Antibody mutations against a Hymenobacter S1 motif protein

The target was an S1 motif domain-containing protein from Hymenobacter, possibly just one domain of it. Its site spanned strands, loops and helices, mixing hydrophobic side chains with polar and charged ones.

Target sequence: MTTQLAREQLAQAYPCGTNVSGTVTITPQFGVFVQLDGFPDDVLALLEIVHIPNLNYQHYPNDFPIGARIEATVLGWTENSGQVRLTQLNHQNQLLVE

Starting antibody Fv: VH: QVQLTESGPGLVAPSQSLSITCTVSGFSLTRTLDHWVRQPPGKGLEWLVVIYHNGYKLYNSALKSRLSISKDNSKSQVFLKMNSLQTDDTAMYYCARITLMEYWGQGTTLTVSS VL: DIELTQSPATLSVTPGDSVSLSCRASQSVEIELHWYQQKSHESPRLLIKYATIRESGIPSRFSGSGSGTDFTLSINSVETEDFGMYFCQQGMGLPLTFGGGTKLEIK

Numbering runs sequentially along each chain. Nothing was measured at the bench: all structures and effects on binding were computed. At the start, both antibody chains met target F30, with the heavy chain also covering target I49, V50 and Y57, and the light chain target I26, P28 and F33.

The first design carried light-chain E32→V, replacing a CDR-L1 glutamate that lay against target P28. The modelled interface improved, and the mutation was kept. Valine held P28 and also reached target F30, so a small nonpolar group probably suited these two rings better than a carboxylate.

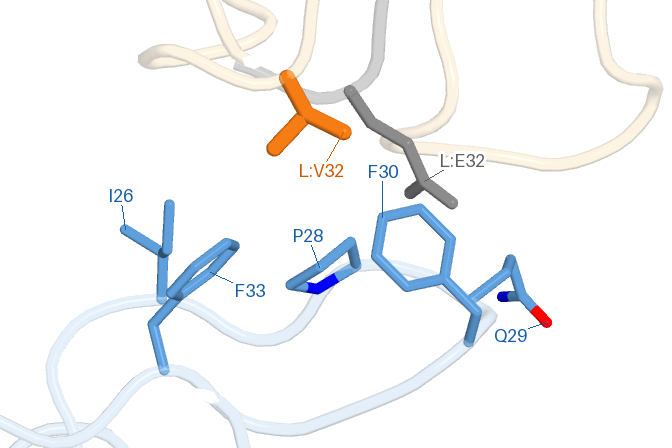
Light-chain E32→V near target P28 and F30, with the old side chain gray, the new one orange and target residues blue. Each close-up shows one of several predicted models, with close polar atoms joined by dashes; the description keeps to bonds found in a majority of the models.

Heavy-chain Y56→Q / light-chain G91→Y changed a CDR-H2 tyrosine resting on target Y57 and Q58 and a CDR-L3 glycine whose backbone hydrogen-bonded to that of target Q29. By the score, this was inferior to the best design so far. Glutamine bonded to the backbone of target L55 and Y57, the new tyrosine touched target Q29 and F30, and the pose shifted. Either losing one ring or accommodating the other may have outweighed these gains.

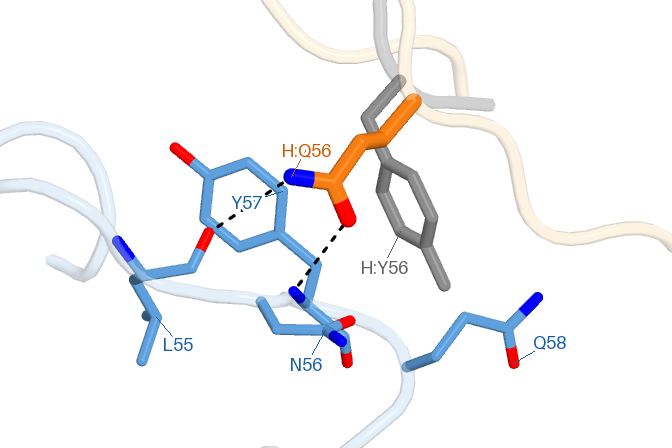
Heavy-chain Y56→Q beside target L55, Y57 and Q58.

Light-chain V32→L lengthened the valine touching target P28 and F30. The predicted effect was negative, so valine stayed. Leucine traded F30 for target F33, and the antibody moved, separating light-chain M92 from target P28. Size and shape apparently mattered here as well as hydrophobicity.

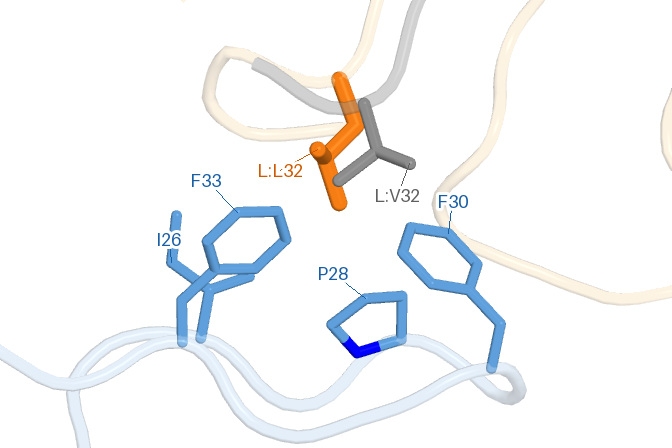
Light-chain V32→L among target P28, F30 and F33.

Light-chain S56→P altered a CDR-L2 serine in contact with target E79. The modelled interface deteriorated. Proline still met E79, while heavy-chain Y56 lost target Q58. The local contacts did not explain the result, though proline may have constrained the loop unfavorably.

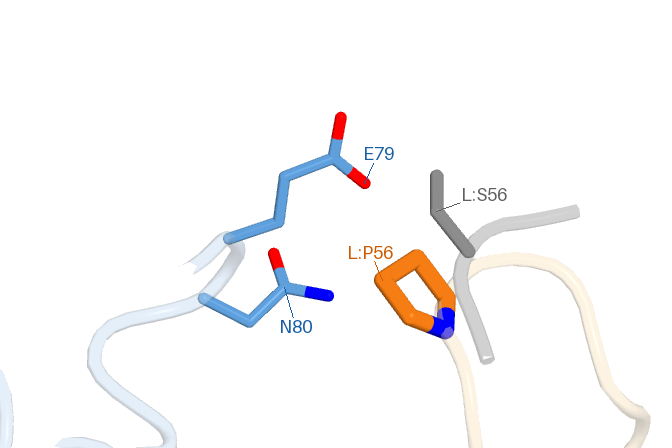
Light-chain S56→P next to target E79 and N80.

Heavy-chain Y56→S removed the ring lying against target Y57 and Q58. The design scored as inferior. Serine reached only Y57, and in the shifted pose heavy-chain T99 lost its hydrogen bond to target E48. As with glutamine earlier, a smaller polar group seemed a poor substitute for the broad aromatic surface.

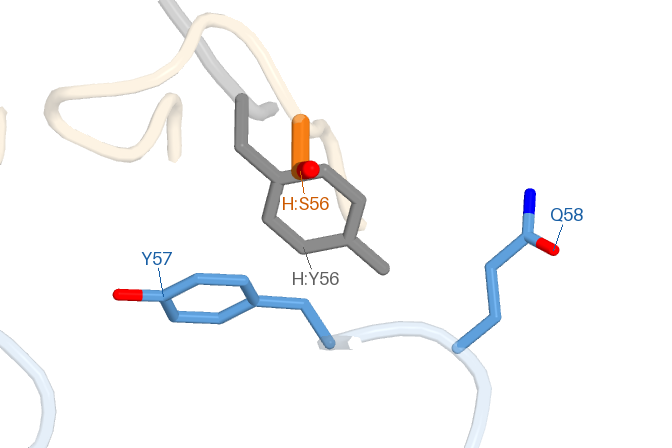
Heavy-chain Y56→S with target Y57 and Q58.

Heavy-chain T99→F / light-chain G93→L replaced a CDR-H3 threonine that touched target F30 and hydrogen-bonded to target E48, plus a CDR-L3 glycine that grazed target Q29. Together they had a negative predicted effect. Phenylalanine kept F30 but lacked a hydroxyl for E48, leucine found no stable partner, and the pose moved. The lost bond or the added bulk at either position could have been responsible.

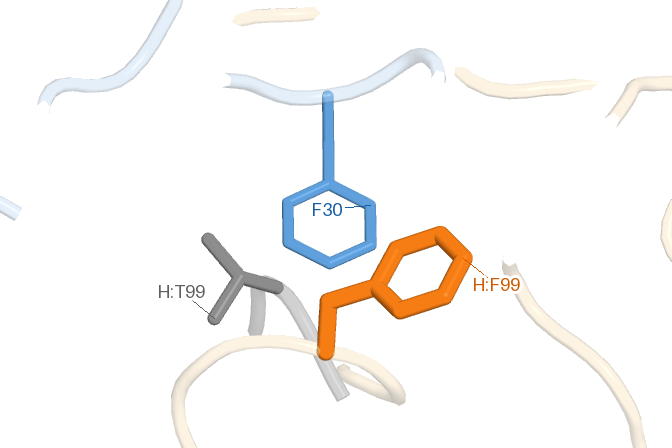
Heavy-chain T99→F at target F30, with the old binder overlaid on the new pose.

Heavy-chain N54→P / light-chain G91→A changed a CDR-H2 asparagine touching target Y57 and the glycine bonded to the backbone of target Q29. This design was superior by the score, and both mutations were carried forward. Proline made no lasting target contact, alanine met target F30, and light-chain M92 took over the backbone bond to Q29 as the pose adjusted. A methyl group may have fitted beside F30, or proline may have steadied its loop; their contributions could not be separated.

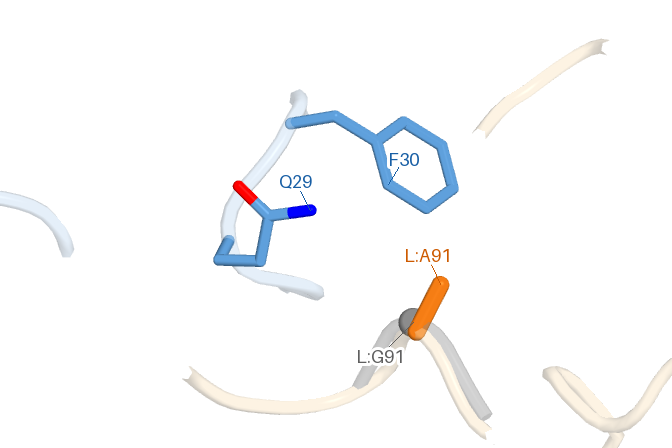
Light-chain G91→A beside target Q29 and F30.

Light-chain L94→T shortened a CDR-L3 leucine that leaned on target Q29. Relative to the best design so far, the modelled interface deteriorated. Threonine only brushed Q29, and the backbone bond from light-chain M92 to that residue disappeared. Leucine may have helped position the loop in this pose.

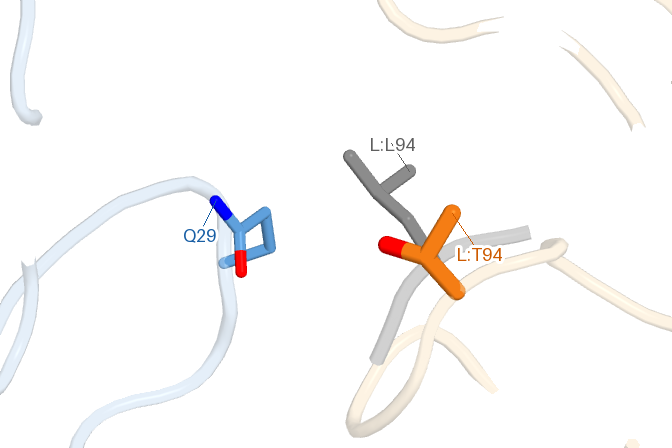
Light-chain L94→T near target Q29.

Heavy-chain I98→T changed a CDR-H3 isoleucine with no consistent target contact. The predicted effect was positive, making this the best design so far. The antibody repositioned: threonine and heavy-chain L29 met target E98, and heavy-chain T30 and R31 formed backbone-to-backbone hydrogen bonds with target L96. Some contacts were given up, including that of light-chain V32 with target F30. The smaller, more polar residue probably let the target's C-terminal end settle against CDR-H1.

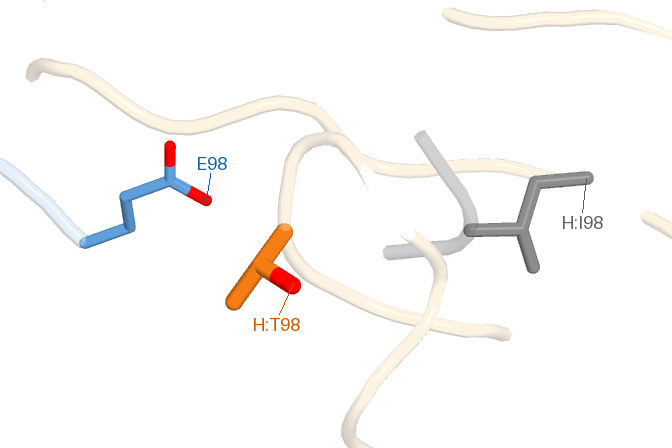
Heavy-chain I98→T at target E98, with the old binder overlaid on the new pose.

Light-chain L94→T was then made in this new background, where leucine still lay against target Q29. The score was essentially unchanged, and leucine was retained. Threonine again barely reached Q29, but no bond was lost elsewhere, suggesting that the earlier penalty depended on the surrounding pose.

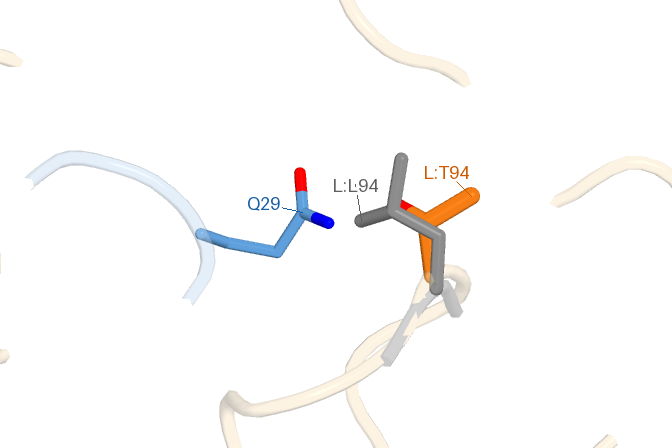
Light-chain L94→T alongside target Q29.

Heavy-chain T30→S took a methyl group from the CDR-H1 residue whose backbone paired with target L96. The predicted effect was about neutral, and threonine stayed. Serine made only glancing contact with L96, and heavy-chain T98 lost target E98, so neither interaction appeared essential.

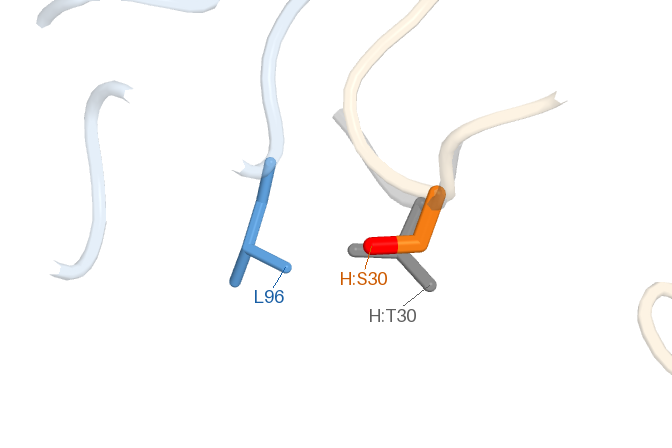
Heavy-chain T30→S beside target L96.

Heavy-chain R31→G / Y52→K changed CDR-H1 and CDR-H2 together. Arginine had hydrogen-bonded to the backbone of target V50 and I52, touched target L89, L96 and V97, and paired its own backbone with target L96 and E98. Tyrosine had bonded to the backbone of target I49 and covered target I49, V50 and Y57. The modelled interface deteriorated sharply. Glycine merely grazed V50, and its neighbors lost their hold on L96 and E98. Lysine touched V50 and bonded to Y57 but lost I49. Arginine had probably bridged two parts of the target, although its removal was never tested alone.

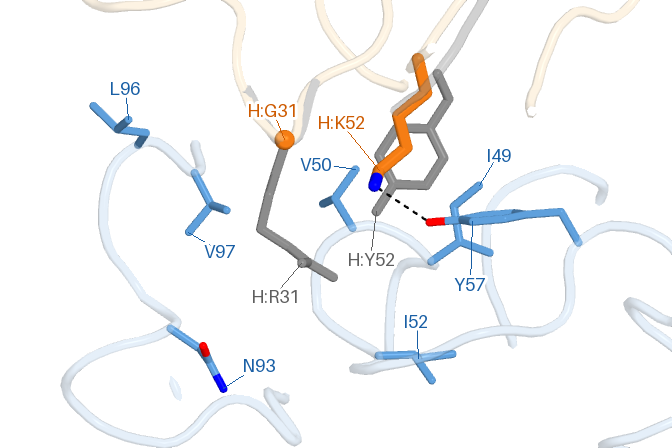
Heavy-chain R31→G / Y52→K with target I49, V50, I52, Y57 and L96.

Heavy-chain H53→T replaced a CDR-H2 histidine that only skimmed target Y57. The result was inferior by the score. Threonine had no persistent target contact, and heavy-chain T30 and R31 lost their backbone bonds to target L96. Histidine may therefore have acted indirectly, by supporting the adjacent CDR-H1 loop.

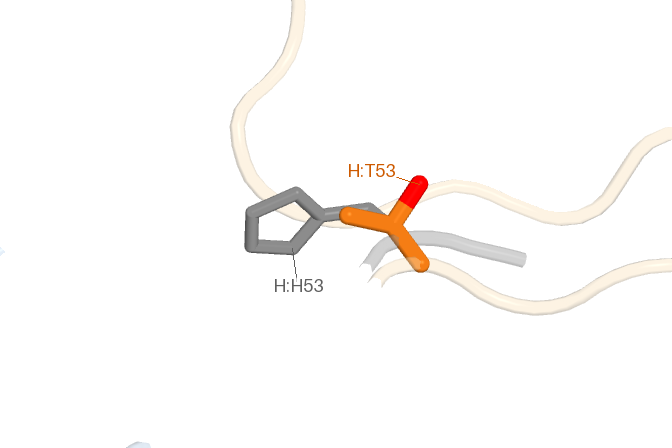
Heavy-chain H53→T, with no target residue near enough to draw.

Heavy-chain Y52→K / light-chain R54→L exchanged the tyrosine over target I49, V50 and Y57 and a CDR-L2 arginine at the fringe of target E79 and N80. The predicted effect was negative. Lysine engaged only Y57, leucine scarcely touched E79, and heavy-chain R31 lost bonds to target V50 and E98. Both designs with this lysine fell behind, consistent with the patch preferring an aromatic ring, but each included a second mutation.

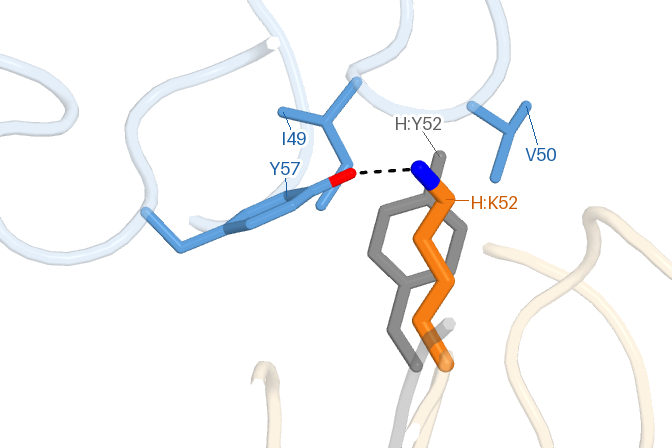
Heavy-chain Y52→K near target I49, V50 and Y57.

Heavy-chain T32→S trimmed a CDR-H1 threonine resting against target E98. The modelled interface held roughly level, and the mutation was not adopted. Serine lightly touched target V50, heavy-chain R31 lost its backbone bond to E98, and heavy-chain Y56 gained target Y60. Those E98 contacts were perhaps dispensable, or offset by the new one.

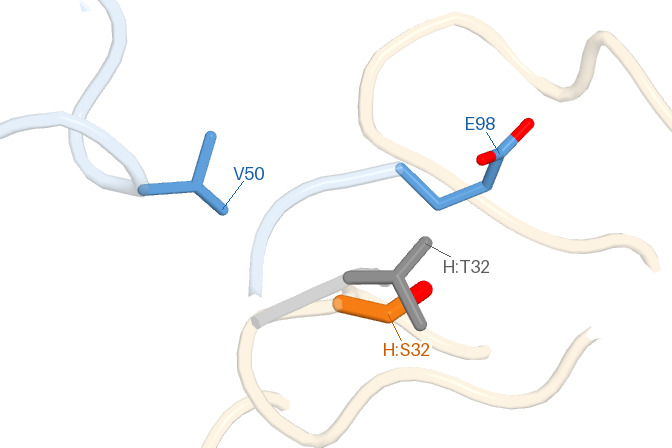
Heavy-chain T32→S with target V50 and E98.

The best design overall combined heavy-chain N54→P / I98→T with light-chain E32→V / G91→A. It was far superior to the start by the score, and its interface was predicted with confidence.

Final sequence: VH: QVQLTESGPGLVAPSQSLSITCTVSGFSLTRTLDHWVRQPPGKGLEWLVVIYHPGYKLYNSALKSRLSISKDNSKSQVFLKMNSLQTDDTAMYYCARTTLMEYWGQGTTLTVSS VL: DIELTQSPATLSVTPGDSVSLSCRASQSVEIVLHWYQQKSHESPRLLIKYATIRESGIPSRFSGSGSGTDFTLSINSVETEDFGMYFCQQAMGLPLTFGGGTKLEIK

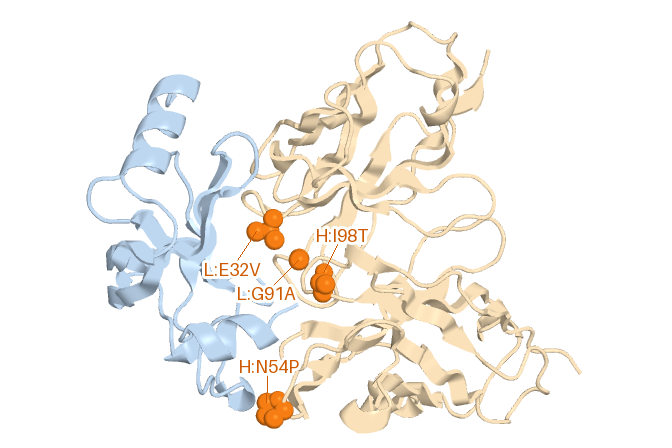
The whole final complex, with the target pale blue, the binder pale orange and side chains that differ from the start as orange spheres.

The predictions favored a largely nonpolar pocket around target F30, formed by heavy-chain L33, H35, V50, L58 and T99 and light-chain L96. Nearby, they preferred compact side chains: valine at light-chain 32 against target P28, and alanine at light-chain 91, tested only together with heavy-chain P54. They also favored tyrosines at heavy-chain 52 and 56 over target I49 and Y57, a long hydrogen-bonding arginine at heavy-chain 31 linking target V50 and I52 to the C-terminal end, and a small polar threonine at heavy-chain 98 beside target E98. They argued against glutamate or leucine at light-chain 32, proline at light-chain 56, and shrinking heavy-chain H53 or Y56. On the weaker evidence of paired mutations, they also discouraged giving up heavy-chain R31 or Y52 and adding bulky residues near target Q29 and F30.